# Side-chain changes in a minibinder against a Flavobacteriales HotDog domain

The target is a HotDog ACOT-type domain-containing protein from Flavobacteriales, possibly just one domain of it: MHVASPQIDPRIRPTSRFSFTVFPDSLNYAGTLFGGKLLAEMDLAASNAARKLLYKTPCDGLVTVHLSEVNFKSPGMLGDIVEIACTVNELGRTSITVDTRVTKESREGVCGLICTARFVFVALQNGKPFAHNLAESLS

The starting design is a 76-residue minibinder: RKVYRFKFKLKDYEEALKEFLKFLEELAKEPGSSYNEEFLREVIEFLKKLFEKAHEVLKKGGDEDAVFELVIRFDS

Computed backbone of the complex, before any changes:
Amino acid sequence: MHVASPQIDPRIRPTSRFSFTVFPDSLNYAGTLFGGKLLAEMDLAASNAARKLLYKTPCDGLVTVHLSEVNFKSPGMLGDIVEIACTVNELGRTSITVDTRVTKESREGVCGLICTARFVFVALQNGKPFAHNLAESLS
Amino acid sequence: RKVYRFKFKLKDYEEALKEFLKFLEELAKEPGSSYNEEFLREVIEFLKKLFEKAHEVLKKGGDEDAVFELVIRFDS
Repeated sequence: MHVASPQIDPRIRPTSRFSFTVFPDSLNYAGTLFGGKLLAEMDLAASNAARKLLYKTPCDGLVTVHLSEVNFKSPGMLGDIVEIACTVNELGRTSITVDTRVTKESREGVCGLICTARFVFVALQNGKPFAHNLAESLS
Repeated sequence: RKVYRFKFKLKDYEEALKEFLKFLEELAKEPGSSYNEEFLREVIEFLKKLFEKAHEVLKKGGDEDAVFELVIRFDS
């Protein structure tokens, strides 16, 4: 058993939401949203949720050190409106865990789940891991 | 149904990507796979950039033996 992370206070769960429409230049040969572009957008959106927690700290950077629970459910298609919703789930000593959920709405109004993933970031100061102590400071 | 779990030292990320590529090639051959080779290649390109960045940052912070864990599952 390796579950020893502190629990997050629900009152401090910053989120980041990003929406975009799938345009032709974002499609692979099969006519679906590029998987790499999708994952890059998820990483960026998740990092923004983490940055909100670090705004008042000396932290000047983030790096992704762990990617897990990635589940590709269905592809994005031309004209879909895609939303990436990110929620901070755990706070470690230097780390912040963000869960992402990617949904779509087609032009016909049909909604679906594209992908989920869990990102772990390490907060940095001057290029080194920084003990942010956010979980402790909220008590 | 298939879960790829891989732990590796970030300094060895190129070898980790080669192993992951082999896994993806087998996945693409399975009957009924929803993921074509182009989609999977783009996932690899993203991971390569992610590992390079993490390696550079953690190496500069003095953690040359930092470990990355990847857990990824492909459903359709």

The site combines a target strand running roughly from V63 to F72, a helix carrying L39, A40 and D43, and the loop residues N28, Y29, F34 and G35. The binder lays its second helix across this surface and pairs its second strand with the target's strand. All structures and outcomes here are computed, not measured: each effect reflects how a model judges the interface.

Each variant is made from the running best and compared with it. The starting design holds that role first.

## The helix face and the paired strand

The first variant combines L47I, A54V and F74L, and predicted affinity drops sharply. Binder helix residue L47 originally grazes target L67, A54 lies near target V63 and T64, and strand residue F74 rests against target F72. The variant cannot be placed reliably, so its contacts are unknown. Two β-branched residues in a helix and a lost aromatic ring are all plausible costs.

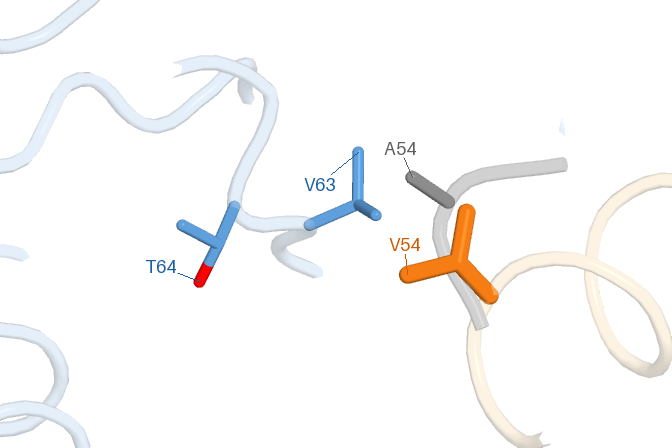
A54V beside target V63 and T64, with the old side chain in gray, the new one in orange and target residues in blue. Dashes in these pictures mark polar contacts in a single prediction; a bond that most other predictions lack is treated as absent in the text.

Binding-wise, the I72V variant is predicted to be about unchanged. Isoleucine at this binder strand position contacts target V70, while valine contacts both V70 and F72. Both suit a strand and a hydrophobic neighbor, which may explain the tolerance. The starting design stays.

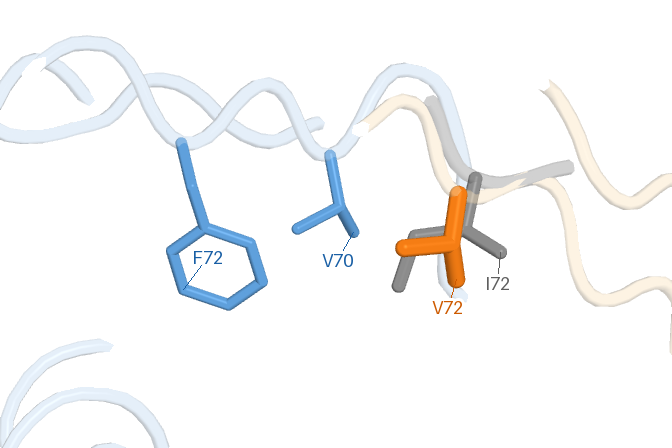
I72V with target V70 and F72.

Carrying E38M and K60L, the binder is expected to bind about as well as the running best. Helix residue E38 touches target N28 and F34 and hydrogen-bonds to the Y29 backbone. Methionine lies against N28 and Y29 without that bond. Binder position 60 loses its faint contact with target K128. Elsewhere, contacts appear with target N71, K73 and S74 and one with H66 goes, so gains may offset losses. Neither substitution is kept.

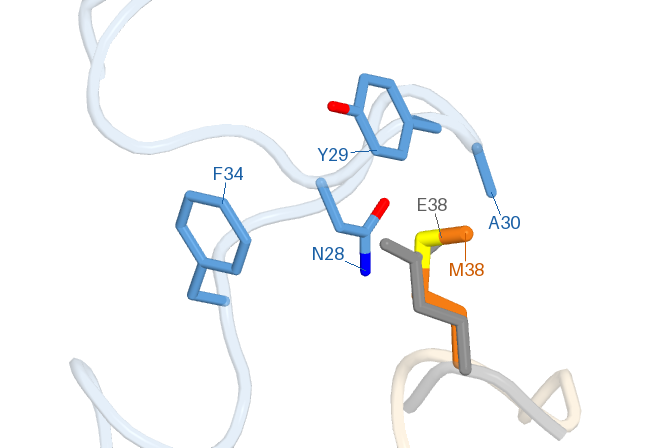
E38M with target N28, Y29, A30 and F34.

With E42A and K53M, predicted affinity goes down. On the binder helix, E42 leans against target F34 and K53 just reaches target V63. The new complex is too uncertain to interpret. Alanine may be too short to cover F34, but the methionine could also be responsible.

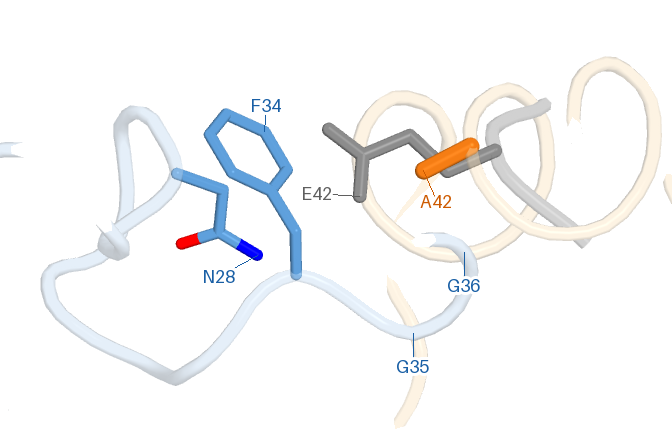
E42A near target N28, F34, G35 and G36.

In modelled binding, the K60F and D75R variant is impaired. Both binder positions start out peripheral, K60 near target K128 and D75 near target N71, F72 and K73. No dependable pose emerges. Arginine could repel target K73, though the bulky ring at 60 is an untested alternative explanation.

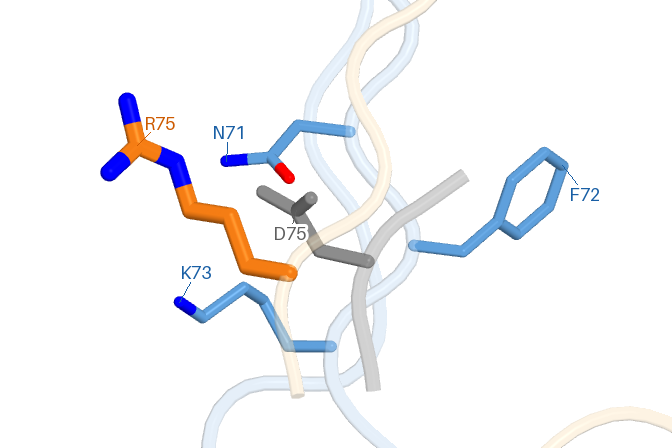
D75R near target N71, F72 and K73.

Carrying E38H, L50E and E69H, the binder is predicted to be weaker than the running best. These replace the helix residue bonded to target Y29, a helix leucine against target T64, and a strand glutamate against target H66. The model cannot settle on a placement. Burying a charge at binder position 50 would be costly, but the three effects cannot be separated.

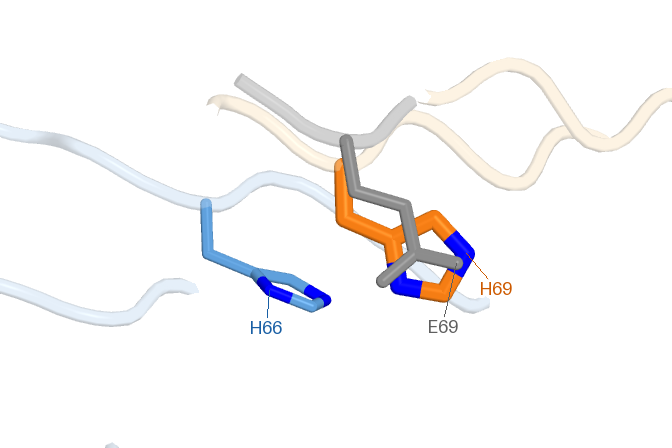
E69H beside target H66.

## The strand near target H66 and L67

With F68M and R73V, predicted affinity is flat. Binder F68 spans target V65, H66 and L67, whereas methionine reaches only H66. Binder V73 keeps the backbone hydrogen bond to target V70, adds one to F72 and touches N71. Strand pairing uses main-chain atoms, so it can survive a very different side chain. The running best does not change.

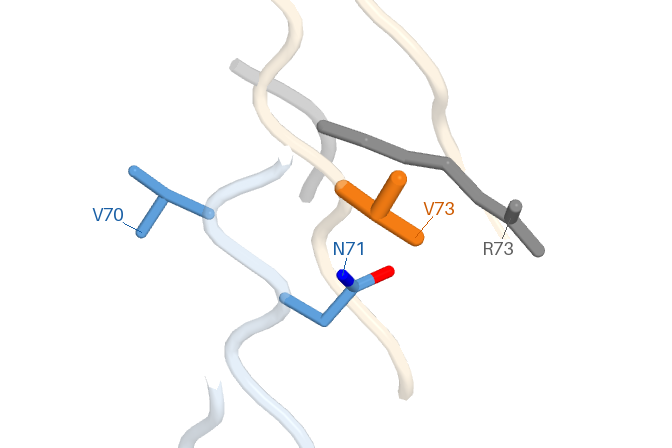
R73V with target V70 and N71.

As for binding, the V57T and F68I variant is predicted to be impaired. Binder helix residue V57 sits against target V63 and L124, and threonine swaps one of its methyl groups for a hydroxyl. Isoleucine replaces the ring lying along target V65 to L67. With no trustworthy pose, this variant alone cannot tell us which change matters.

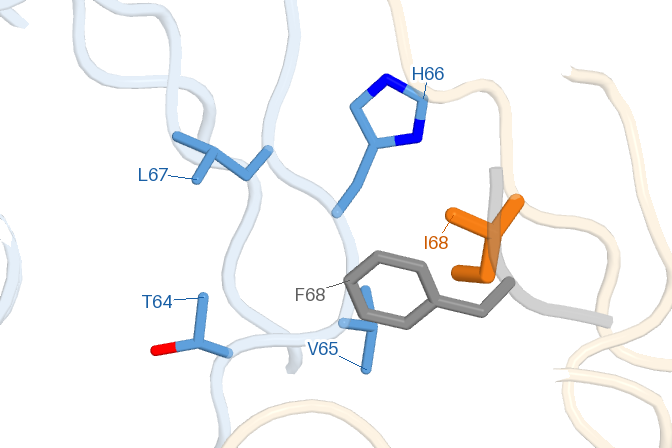
F68I, from the variant with V57T, near target T64, V65, H66 and L67.

Carrying F68I alone, the binder is improved in predicted binding and becomes the running best. Like methionine, isoleucine retains only the contact with target H66. Binder E69 and L70 also lose contacts, while binder S34 meets target P75, Y35 hydrogen-bonds to the target S74 backbone, and R1 comes near the like-charged target K73.

These mixed changes do not clearly explain the gain, though a β-branched residue may steady the strand. The result also points to V57T as the liability in the previous variant, plausibly because it puts a polar group in a greasy spot.

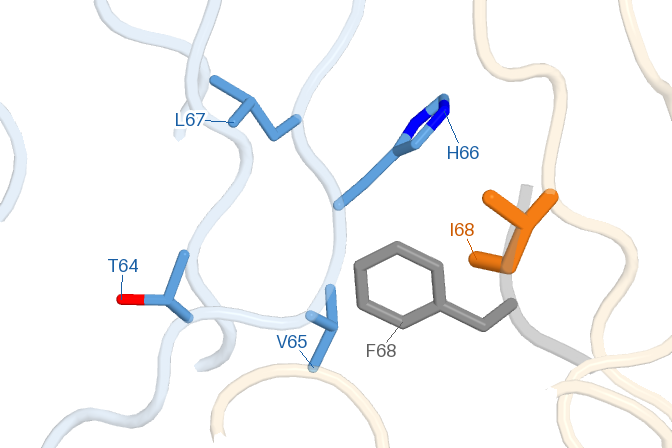
F68I alone, near target T64, V65, H66 and L67.

With L47M, predicted affinity falls. In the running best, binder helix residue L47 now sits against target L67, and methionine does too. Farther away, binder S34 loses target P75, and R1 moves away from target K73. The local contacts offer little explanation, although leucine's shape may fit better than a flexible chain.

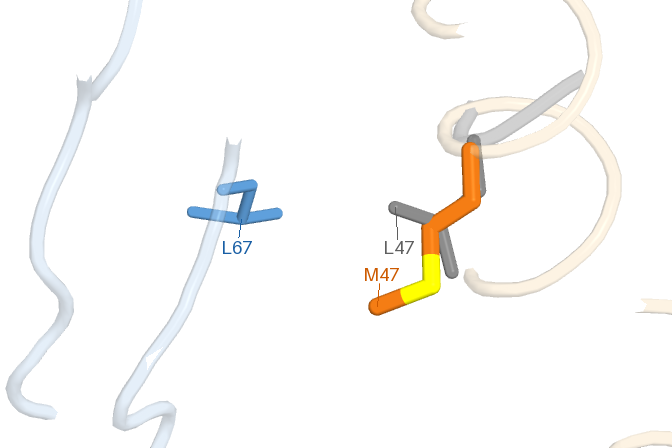
L47M against target L67.

## The binder loop and the helix behind it

Binding-wise, the Y35P and F74V variant is predicted to be severely impaired. Binder loop residue Y35 contacts target F72 and S74 and hydrogen-bonds to the backbone of both. Binder F74 also contacts target F72. The variant has no reliable pose. It removes two rings from the same target phenylalanine, and proline also restricts the loop, so either substitution could hurt.

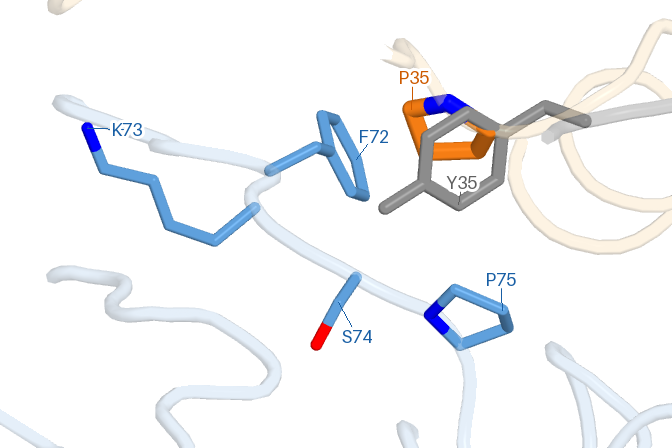
Y35P near target F72, K73, S74 and P75.

Carrying N36I, the binder is expected to bind less well than the running best. This loop asparagine only skims target N28 and A30, and isoleucine makes no consistent contact. The neighbors suffer: binder S34 loses target P75, Y35 loses its bond to target S74, and F39 loses target F34. Asparagine may therefore help shape the loop just before the helix.

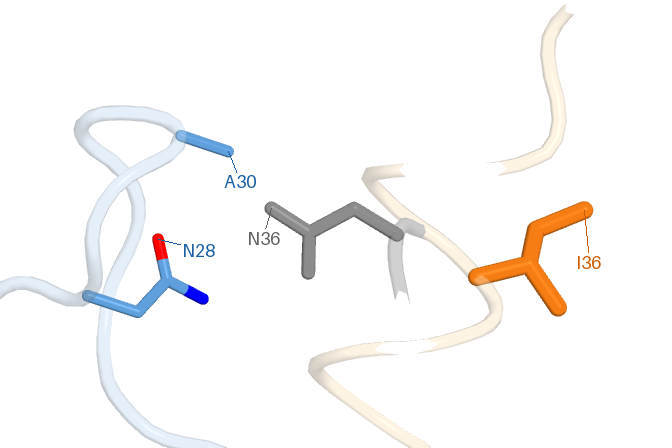
N36I near target N28 and A30.

With L47A, predicted affinity plunges. The binder gives up the leucine that meets target L67, and the complex can no longer be modelled with confidence. Alanine suits a helix but would leave a gap. Since methionine also does worse, this position seems to need both leucine's bulk and its shape, perhaps partly to support the binder's own fold.

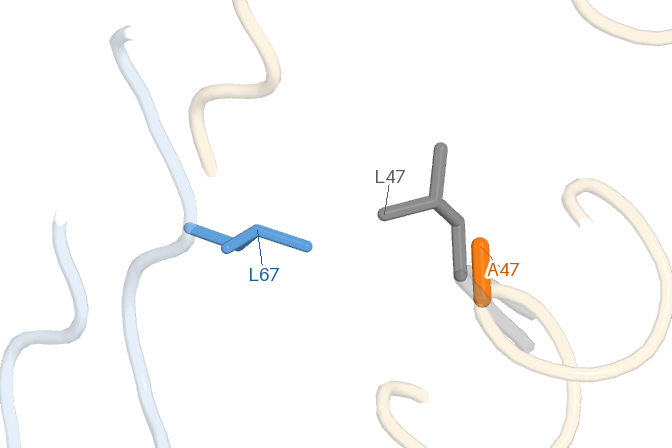
L47A beside target L67.

For binding, the V57A and K60A variant is predicted to be much worse. Binder V57 covers target V63, while K60 only brushes target G127 and K128. The variant's placement is uncertain. Losing the valine is the likelier cause, given the V57T result, but neither alanine is tested alone.

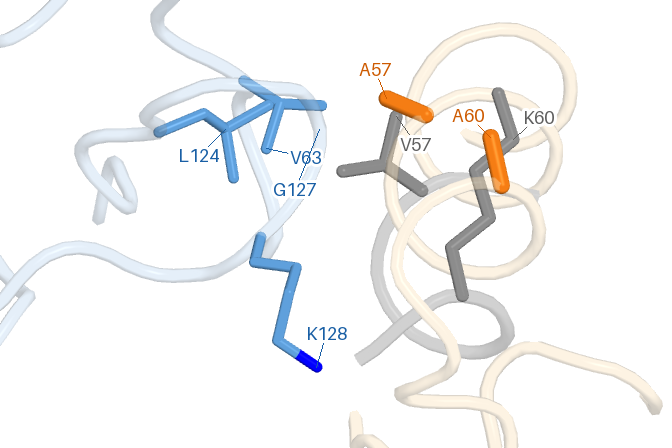
V57A and K60A near target V63, L124, G127 and K128.

## Around target V70 and F72

Carrying K53Q, L58A and I72F, the binder has better predicted binding and takes over as the running best. On the binder helix, Q53 keeps lysine's contact with target V63 and adds a hydrogen bond to the T64 backbone, while A58 gives up leucine's contact with target V65. On the strand, the binder's new F72 meets target V70 and F72, as isoleucine does in the preceding best. The extra bond and the broader hydrophobic surface are both reasonable contributors, but no single substitution can take the credit.

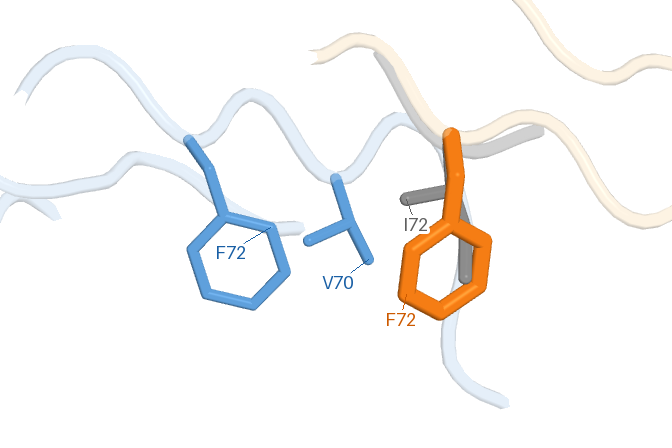
Binder I72F with target V70 and F72.

With E38S and F39L, predicted affinity drops steeply. At binder position 38, serine hardly reaches target N28 and loses both F34 and the Y29 backbone bond. At the next helix position, phenylalanine spans target F34, G35 and F72, but leucine retains only F72. Binder E42 picks up target G35, while binder S34 loses P75 and R73 loses a bond to target N71. The earlier E38M variant tolerates losing the Y29 bond, so reduced coverage by the two smaller side chains seems the better explanation.

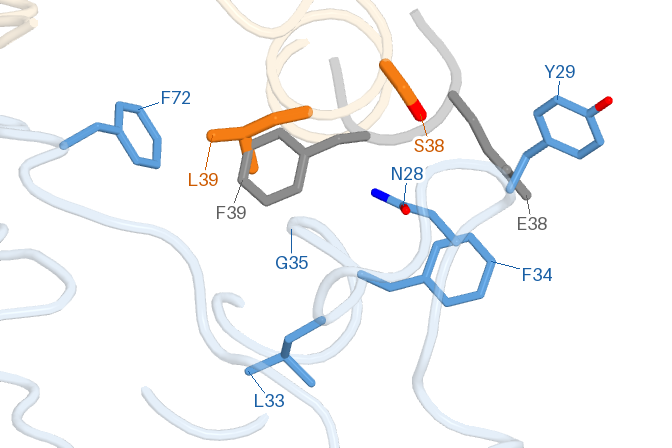
F39L and E38S with target N28, Y29, L33, F34, G35 and F72.

Binding-wise, the F46L variant is predicted to be greatly impaired. Binder F46 projects from the middle of the helix onto target L39, A40, D43 and L67. With leucine, no convincing complex forms in the model. Hydrophobicity alone appears insufficient here, and the ring's breadth probably lets it bridge the target's helix and strand.

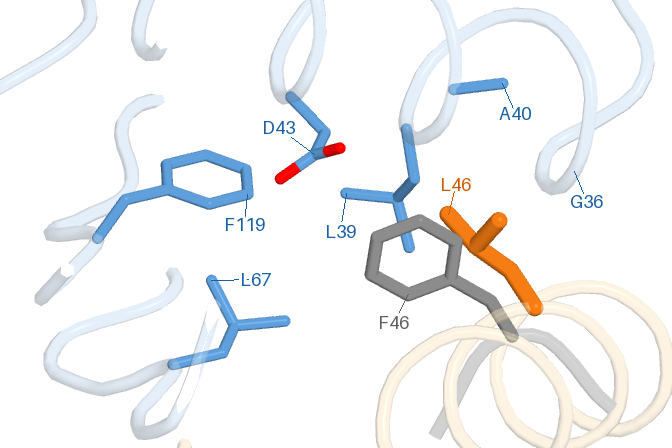
F46L among target G36, L39, A40, D43, L67 and F119.

Carrying L70A and D75E, the binder is improved in predicted binding, and both substitutions are kept. Binder L70 only grazes target L67, whereas alanine sits against target S68. Binder E75 preserves the backbone bond to target F72 and the contact with K73, but loses aspartate's salt bridge to K73. Binder Y35 gains target F34, while contacts from S34 to target P75, Y35 to S74 and E38 to F34 disappear. The smaller residue at 70 may let the strands settle together, but the contacts do not clearly account for the gain.

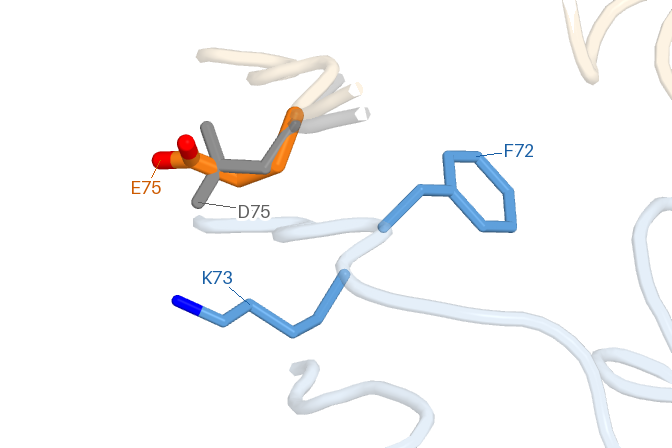
D75E with target F72 and K73.

## What this target wants from a binder

That last variant is the overall best. It carries K53Q, L58A, F68I, L70A, I72F and D75E, and is predicted to bind far better than the start, with a confidently modelled interface.

Its sequence is: RKVYRFKFKLKDYEEALKEFLKFLEELAKEPGSSYNEEFLREVIEFLKKLFEQAHEVAKKGGDEDAVIEAVFRFES

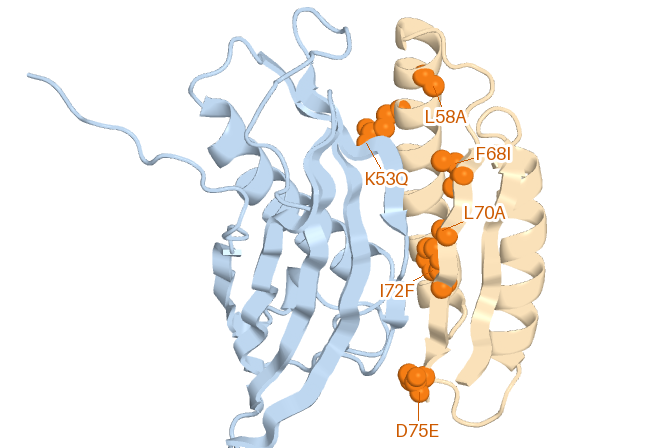
The final complex, with the target in pale blue, the binder in pale orange and side chains that differ from the start as orange spheres.

The predictions favor a helix with well-fitted hydrophobic side chains. Single substitutions support phenylalanine at binder position 46, over target L39, A40, D43 and L67, and leucine at 47. Combined variants suggest keeping V57 against target V63, the F39 and F74 rings against target F72, and L50 by target T64. Binder Q53 offers a hydrogen bond to the T64 backbone, and N36 appears to support the loop carrying Y35.

They also favor a strand that pairs with the target's backbone from E69 to F72, through binder V71, R73 and E75. Side chains are more negotiable here: isoleucine beats phenylalanine at binder position 68, position 72 accepts several hydrophobic residues, and the best design has alanine at 70 and an acidic residue at 75.

The modelled results argue against shrinking binder F46, replacing L47 or N36, and making position 57 smaller or polar. With less certainty, they discourage trimming E38 and F39 together, removing the Y35 and F74 rings, or placing a charge at 50 or a positive residue at 75.